The site on this target, a hemerythrin HHE cation binding domain-containing protein from Moraxellaceae, poses a problem of mixed chemistry. Its helices display aromatic rings among acidic and amide side chains, so a binder must cover greasy surface without stranding polar groups away from water. All structures and binding outcomes here come from computation, not measurement.

Target sequence: MNLIEALNQSHKNIRSLGEKLANCADTEQQLALFAELWQQFFLHEHAEEQIAFQLMVKKDISNQQFTDKTLQYAVDEHHYFEQFVENIALMPPNRPECYKLMQELVLQLDSHMKHEEAYIFPRLTEQLNDEQNERLTAQYLHALKLK

Starting nanobody: EVQLVESGGGLVQPGGSLRLSCAASGRTSSLYFMAWFRQAPGQEREFVAGIRLSVGVTLYADSVRGRFTNSRDNSKNTLYLQMNSLRAEDTAVYYCAATTTDYPYLYRYPEAYDYWGQGTLVTVSS

In silico complex, binder last:
């Protein structure tokens, strides 16, 4: 498994949890699915920033205008999601509005992940040799295990 | 086609509280975000707090988290900013802003906002 495959697998896992959440009527199960979904996305977004985005900055200095905008917007959107989740955590968990916000976040996460798949991940594939890919993949996968 | 009117600024002692209001009128159904920005003399406008109107999600700059609370009156499209534990560095002109663009990653950037109020001065001084 290489870095891009690992990143895409994380996106696939997060989408799968989102589908389970959308088909779940039980409030306790909804909370558990959402907590797991957010934990996986949070670990993924931080590992992505620390490992993948740092590589793009170092290797794409000559295209600084693109790198600054694209990566900065992704980081800003990560901060937005974190605050969105804080808003959900402040709600009584048995309210229908809580579940509605969870579903809204899942839609926005999917849109965010599609943007990364279209505009960020392809450039990572251009910049890695086999040794870098193996090392960074291992670092990324290790970061996903930190709870 | 959207008008924003701020009110509630004034002079307050450090540690004090103040509540700002922003009344939105006109074609408000097209708005996605409303936000407060502030500008101290010689500084650029900086994001303070915002709300995504469709879902009521509130957002804060790190410098004000835990001290300021953003809220709204759904029936009147009025945005409120409750400012507690005020500090001298909170002294600024506070602006209400709104946008018809739903780009969550741009919420903290003044250039993403289409409509601006005139501003209300907040002075924190002993």
């Amino acid at each position: 498994m290489n870095l891009i495959e690992a990143l895409n697998q994380s996106h696939k896992n997060i989408r799968s949890l989102g589908e389970k959440l959308a088909n779940c009527a039980d409030t306790e199960q909804q909370l558990a699915l959402f907590a797991e979904l957010w934990q996986q996305f949070f670990l993924h977004e931080h590992a992505e920033e620390q490992i993948a985005f740092q590589l793009m900055v170092k290797k794409d200095i000559s295209n600084q205008q693109f790198t600054d905008k694209t990566l900065q917007y992704a980081v800003d959107e990560h901060h937005y999601f974190e605050q969105f989740v804080e808003n959900i955590a402040l709600m009584p968990p048995n309210r229908p509005e809580c579940y509605k916000l969870m579903q809204e976040l899942v839609l926005q996460l999917d849109s965010h992940m599609k943007h990364e798949e279209a505009y960020i991940f392809p450039r990572l594939t251009e910049q890695l040799n086999d040794e870098q890919n193996e090392r960074l993949t291992a670092q990324y996968l290790h970061a996903l295990k930190l709870k | 086609e959207v008008q924003l009117v701020e009110s509630g600024g004034g002079l307050v002692q450090p540690g004090g509280s103040l509540r700002l209001s922003c009344a939105a009128s006109g074609r408000t159904s097209s708005l996605y975000f409303m936000a407060w920005f502030r500008q101290a003399p010689g500084q650029e406008r900086e994001f303070v707090a915002g709300i995504r109107l469709s879902v009521g999600v509130t957002l804060y700059a790190d410098s004000v988290r835990g001290r300021f609370t953003n809220s709204r009156d759904n029936s009147k499209n009025t945005l409120y900013l409750q400012m507690n534990s005020l500090r001298a560095e909170d002294t600024a002109v506070y602006y209400c802003a709104a946008t018809t663009t739903d780009y969550p990653y741009l919420y903290r950037y003044p250039e993403a906002y289409d409509y601006w109020g005139q501003g209300t001065l907040v002075t924190v001084s002993s």

Residues are numbered sequentially along each chain, without an antibody numbering scheme. At the outset, the binder's CDR2 loop meets target residues Tyr80, Gln83, Phe84, Asn87, Leu101, Glu104 and Gln108, while CDR3 lies against Tyr73, Asp76, Glu77 and Tyr80. All mutations are in the binder, and each variant is compared with the parent sequence, the best design up to that point.

## Variant 1

What does R52N+V57I do in CDR2?

Prediction: Binding is improved. Arg52 forms a salt bridge with the target's Glu104 and hydrogen bonds with Tyr80 and Gln108, whereas the shorter Asn52 keeps only the Tyr80 bond. Ile57 retains valine's contacts with the target's Phe84 and Asn87 and also reaches Tyr80. Extra nonpolar contact may outweigh the lost polar links, though neither mutation is tested alone. Both are carried forward.

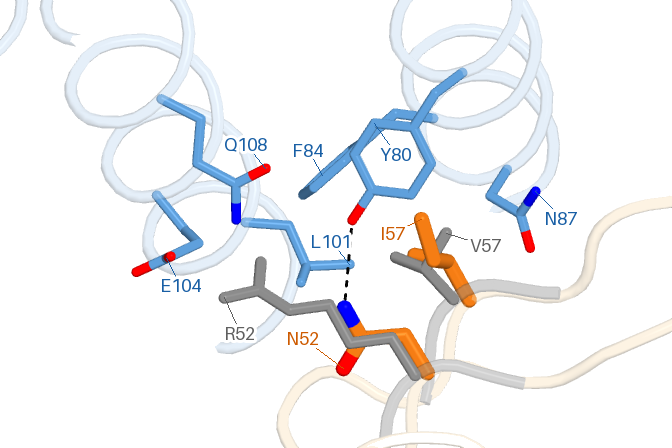
V57I and R52N near Tyr80, Phe84, Asn87 and Glu104, with old side chains gray, new ones orange and target residues blue. In every panel, a dashed line is a polar contact in that particular model; the description keeps to bonds found in a majority of the models.

## Variant 2

How does Y103R+A112G in CDR3 compare?

Prediction: Binding is essentially unchanged. Neither position makes lasting contact with the target before or after, which may explain why the added charge and lost methyl group matter little. The parent sequence stays.

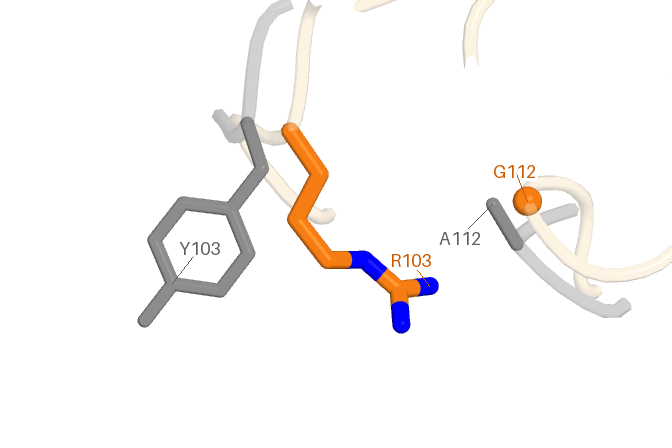
Y103R and A112G, with no target residue close enough to draw.

## Variant 3

What happens with F33W+Y103R+A112G?

Prediction: The set is harmless but brings no clear gain. In CDR1, Phe33 only grazes the target's Tyr80, while the larger tryptophan rests against it. Binder Arg108 also settles against the target's Asp76, and positions 103 and 112 remain out of contact. The mutations are not kept.

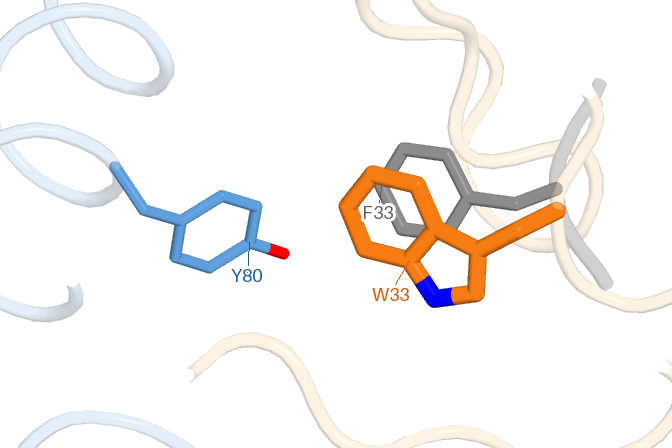
F33W beside the target's Tyr80.

## Variant 4

Where does G56N+L59P+Y109Q lead?

Prediction: Affinity falls sharply, and the variant cannot be placed reliably on the target. In the parent sequence, Gly56 brushes the target's Asn87, Leu59 covers Tyr80 and Gln83, and Tyr109 touches Tyr73 and hydrogen bonds to Asp76. Proline could distort the strand leaving CDR2, and glutamine lacks tyrosine's broad ring, but the blame cannot be divided.

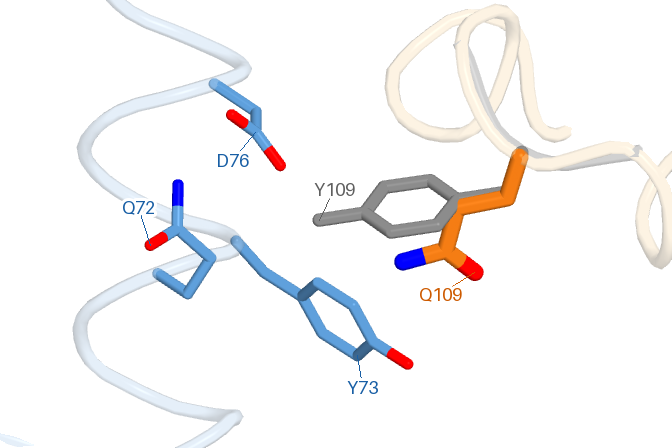
Y109Q near the target's Gln72, Tyr73 and Asp76, with the variant overlaid on the earlier pose.

## Variant 5

What is the effect of T58P+L106V?

Prediction: The pair strongly destabilizes the complex, leaving no dependable binding geometry. Thr58 in CDR2 hydrogen bonds to the target's Asn87 through both backbone and side chain, and proline has neither a backbone NH nor a hydroxyl. That is a plausible cause, although shortening Leu106 in CDR3 may also cost its contact with the target's Tyr73.

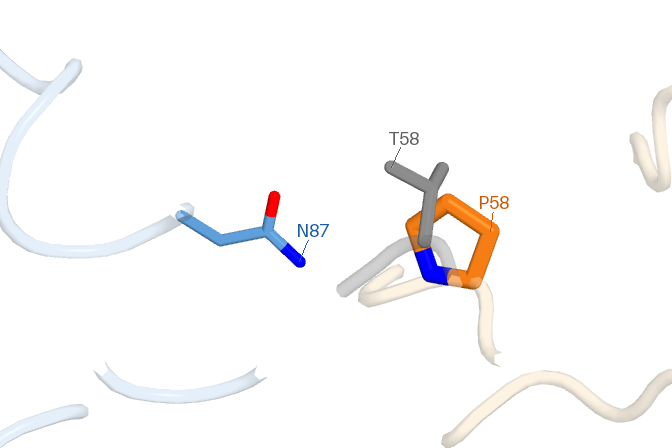
T58P beside the target's Asn87.

## Variant 6

How does the complex respond to F33Y+Y107D?

Prediction: Binding is greatly reduced, and no trustworthy arrangement emerges. In the parent sequence, Tyr107 of CDR3 lies against the target's Tyr80, which Phe33 just reaches. Aspartate removes a ring and brings negative charge near the target's Asp76, a likely penalty, though the hydroxyl added at position 33 could contribute.

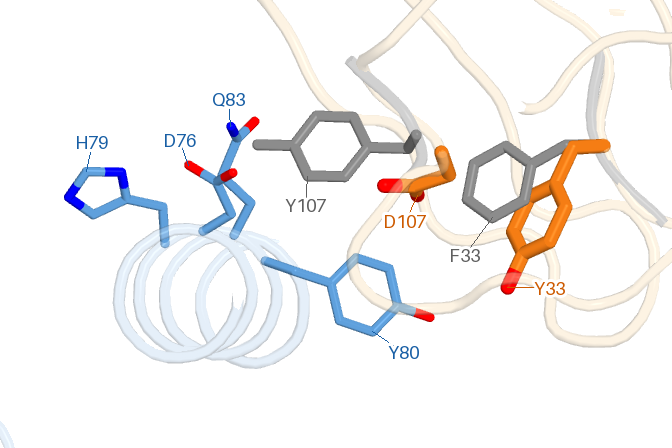
Y107D and F33Y near the target's Asp76, His79, Tyr80 and Gln83, with the variant overlaid on the earlier pose.

## Variant 7

What follows from N52V+T99G+Y103R?

Prediction: Affinity rises. Val52 gives up asparagine's hydrogen bond to the target's Tyr80 and only skims that ring. Gly99 in CDR3, like the threonine it replaces, makes no lasting contact, while Arg103 now brushes the target's Tyr73. Elsewhere, binder Tyr107 gains a hydrogen bond to Gln83 and binder Val55 leaves Phe84. These small exchanges do not clearly explain the gain. All three mutations enter the parent sequence.

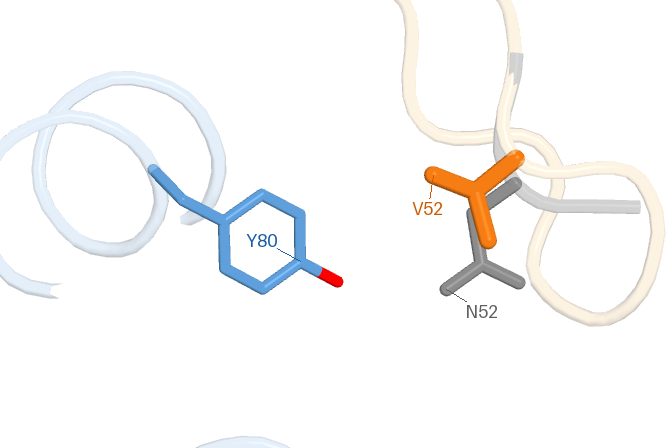
N52V beside the target's Tyr80.

## Variant 8

What does F33W+T101D do on this background?

Prediction: Binding stays about level. Trp33 reaches the target's Tyr80, which Phe33 no longer steadily touches, and CDR3 position 101 stays clear of the target. Binder Pro104 and Arg108 gain close contact with Glu77 and Asp76, respectively, but binder Leu106 leaves Tyr73 and Tyr107 loses its bond to Gln83. Gains and losses may cancel, and the pair is not adopted.

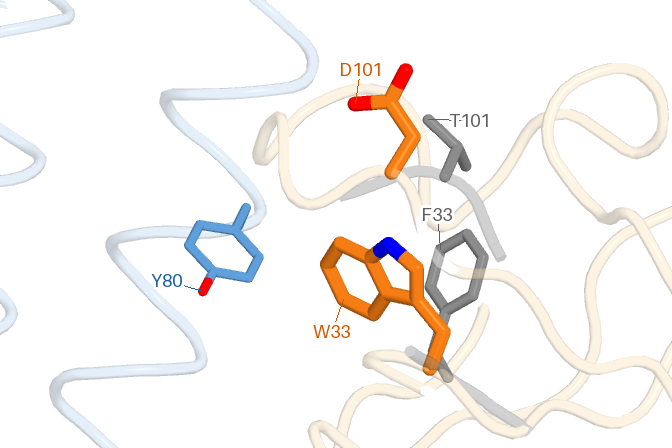
F33W and T101D, with the target's Tyr80.

## Variant 9

How does L59H+Y105S fare?

Prediction: It is very harmful, and the binder shifts. His59 keeps leucine's contact with the target's Tyr80 but not with Gln83. In CDR3, Tyr105 spans the target's Tyr73, Asp76 and Glu77, whereas the small Ser105 hydrogen bonds to Glu77 and touches Tyr80. New polar links appear, including a salt bridge from binder Arg103 to Glu77, but binder Ile57 and Thr58 release Asn87. The new links apparently cannot replace the original fit.

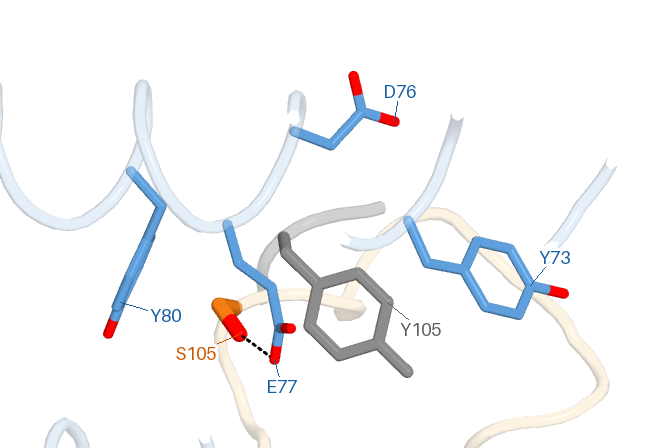
Y105S among the target's Tyr73, Asp76, Glu77 and Tyr80.

## Variant 10

What comes of V52S+L106N+Y109R?

Prediction: Affinity drops steeply, and the binder docks differently. Asn106 loses leucine's contact with the target's Tyr73. Arg109 might seem suited to the target's Asp76, but it makes no lasting contact, whereas tyrosine touches that residue and hydrogen bonds to it. Ser52 ends up bonded to the backbone of the target's Ala89, instead of skimming Tyr80 as valine does. Loss of the CDR3 contacts may drive the move.

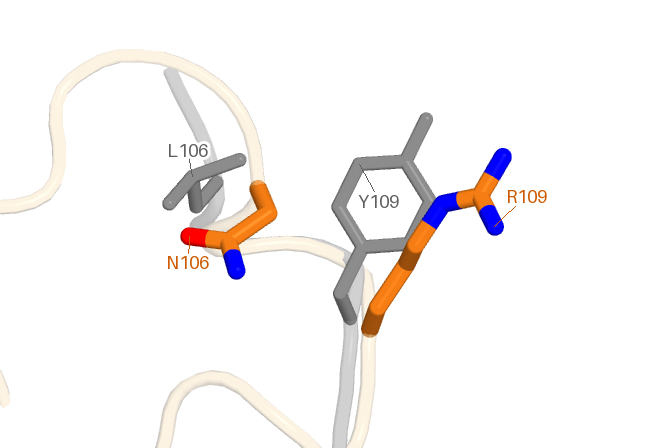
Y109R and L106N, with the old binder overlaid on the new pose and no target residue near enough to draw.

## Variant 11

What does R103Y+Y105K+Y109Q do to CDR3?

Prediction: The complex is severely destabilized and takes another arrangement. None of the new side chains holds the target. Arg103's light touch on Tyr73 disappears, along with Tyr105's coverage of the target's Tyr73, Asp76 and Glu77 and Tyr109's bond to Asp76. Lysine complements these acids in charge, so the result suggests that ring shape matters more here.

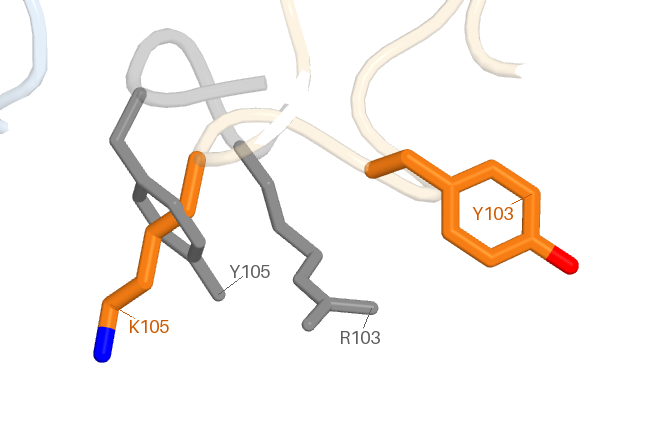
Y105K and R103Y, with the old binder overlaid on the new pose and no target residue within drawing range.

## Variant 12

What is the outcome of I57Y+L59Y+Y107Q?

Prediction: Binding is reduced, and the binder slides. Tyr57 keeps isoleucine's neighbors, reaches the target's Tyr80 and hydrogen bonds to Asn87 and the Phe84 backbone. Tyr59 and Gln107 still touch Tyr80, but both lose Gln83. Although new contacts form with the target's Glu104, binder Thr58 and framework Tyr60 lose their hydrogen bonds to Asn87 and Gln83. The bulkier rings may push this strand out of register.

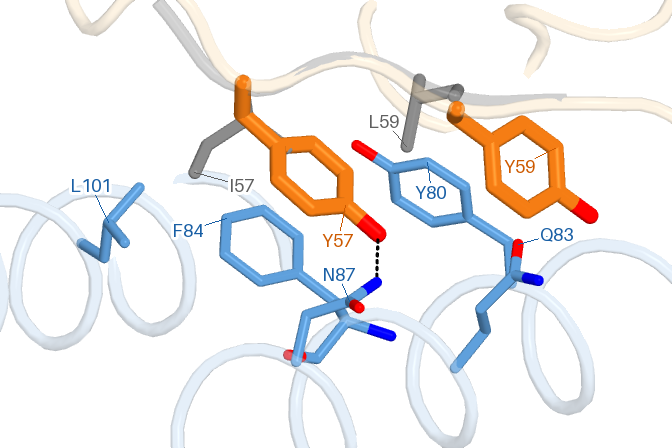
I57Y and L59Y near the target's Tyr80, Gln83, Phe84 and Asn87, with the old binder overlaid on the new pose.

## Variant 13

How does F33W+T101D+A112G behave?

Prediction: The combination is helpful. Trp33 again meets the target's Tyr80, while positions 101 and 112 remain out of contact. Contacts change as in variant 8, and binder Tyr105 also leaves Asp76. Only A112G separates the two variants, so it appears to help in this setting, although variants 2 and 3 show no gain with it. The contacts do not reveal why, but glycine may let CDR3 relax. All three mutations are carried forward.

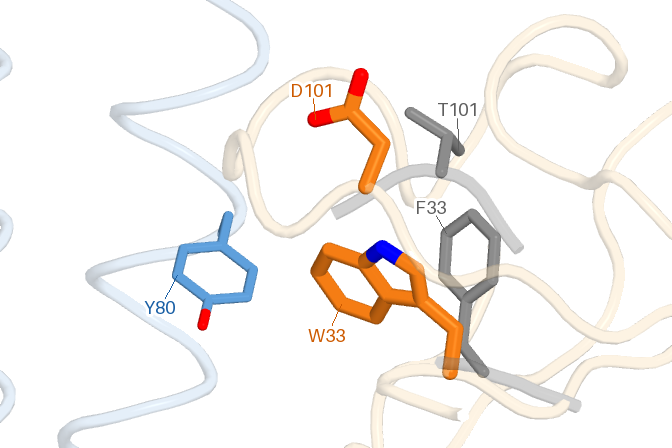
F33W and T101D shown with the target's Tyr80.

## Variant 14

What results from W33H+I57P+P104G?

Prediction: Affinity falls a long way, and the binder finds no convincing position. In the parent sequence, Trp33 and Pro104 both touch the target's Tyr80, Pro104 also meets Glu77, and Ile57 covers Phe84 and Asn87. Histidine offers less surface, proline may bend CDR2, and glycine may loosen CDR3. Any of these could be responsible.

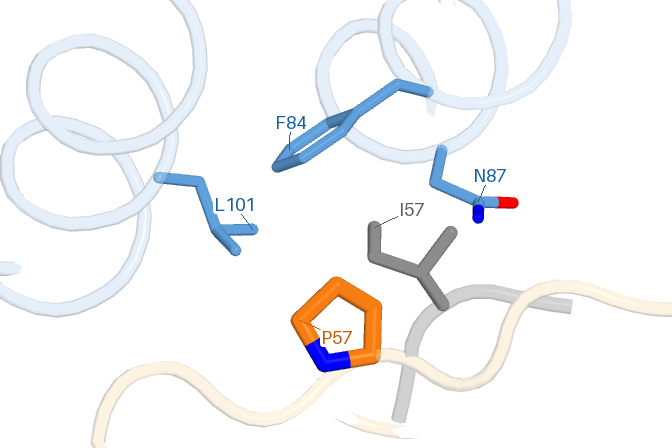
I57P near the target's Phe84, Asn87 and Leu101.

## Variant 15

What does W33H+V52N+Y107F change?

Prediction: Binding is much reduced. His33 loses tryptophan's contact with the target's Tyr80, and Asn52 only brushes Tyr80 and Gln108, without regaining its earlier hydrogen bond. Phe107 still lies against Tyr80, and binder Val55 gains contact with the target's Glu104. Poorer nonpolar enclosure of Tyr80 is a possible cause, though the missing hydroxyl at position 107 may also matter.

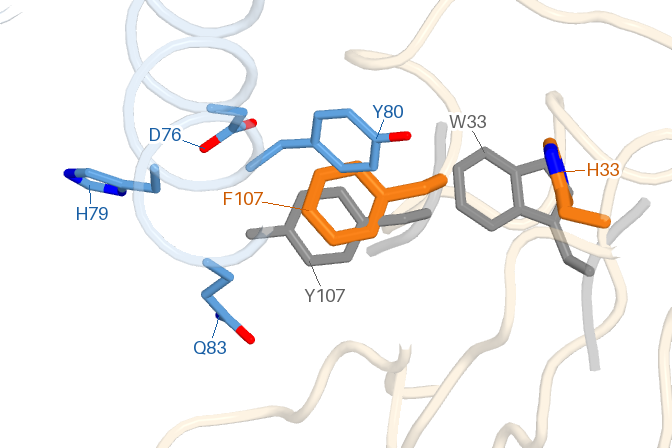
Y107F and W33H near the target's Asp76, His79, Tyr80 and Gln83.

## Variant 16

What happens with I57L+P104V+Y109G?

Prediction: The set is highly harmful, and no reliable complex emerges. Glycine removes the Tyr109 side chain that touches the target's Tyr73 and bonds to Asp76. Valine replaces the rigid proline beside the target's Glu77 and Tyr80, and leucine changes the branching next to Phe84 and Asn87. Losing tyrosine is the most drastic change, but its effect is not isolated.

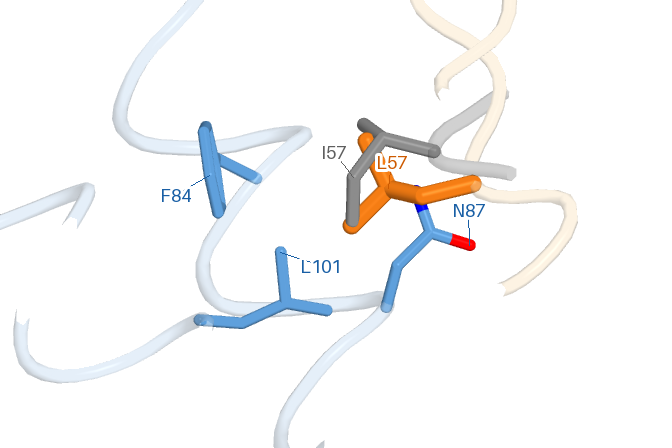
I57L near the target's Phe84, Asn87 and Leu101.

## What the target wants

The best design is variant 13, predicted to bind far better than the starting nanobody. It carries F33W+R52V+V57I+T99G+T101D+Y103R+A112G.

Final sequence: EVQLVESGGGLVQPGGSLRLSCAASGRTSSLYWMAWFRQAPGQEREFVAGIVLSVGITLYADSVRGRFTNSRDNSKNTLYLQMNSLRAEDTAVYYCAAGTDDRPYLYRYPEGYDYWGQGTLVTVSS

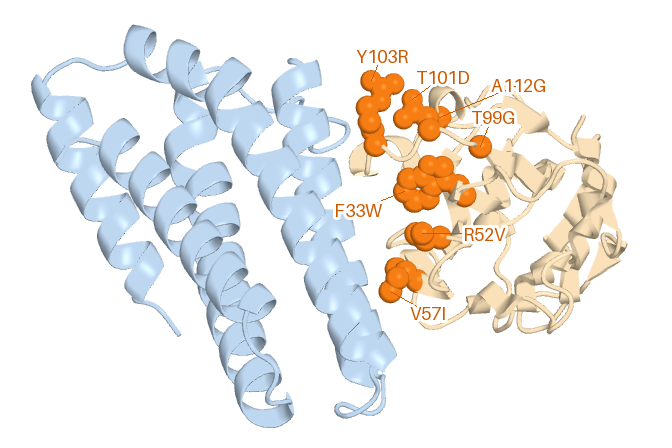
The whole final complex, with the target pale blue, the binder pale orange and side chains that differ from the start as orange spheres.

The predictions favor surrounding the target's Tyr80 with rings and nonpolar side chains, supplied by binder Trp33, Leu59, Pro104 and Tyr107. Nearby, aliphatic Ile57 suits the target's Phe84 and Asn87, and Val55 suits Leu101. Binder position 52 can be small and nonpolar, since its original salt bridge appears dispensable.

Polar contacts line this core. Binder Thr58 and the Tyr60 backbone hydrogen bond to the target's Asn87 and Gln83, binder Tyr32 bonds to Gln108, and binder Arg65 and Arg108 pair with Glu86 and Asp76. Over the target's Tyr73, Asp76 and Glu77, the models favor keeping tyrosines at binder positions 105 and 109.

Because mutations come in groups, the warnings apply to combinations. The predictions disfavor those that put proline at positions 57 to 59, crowd that strand with tyrosines, shrink Trp33 to histidine, or trade the contacting CDR3 tyrosines for small, flexible or charged residues. They favor preserving the original docking geometry over collecting new hydrogen bonds at its expense.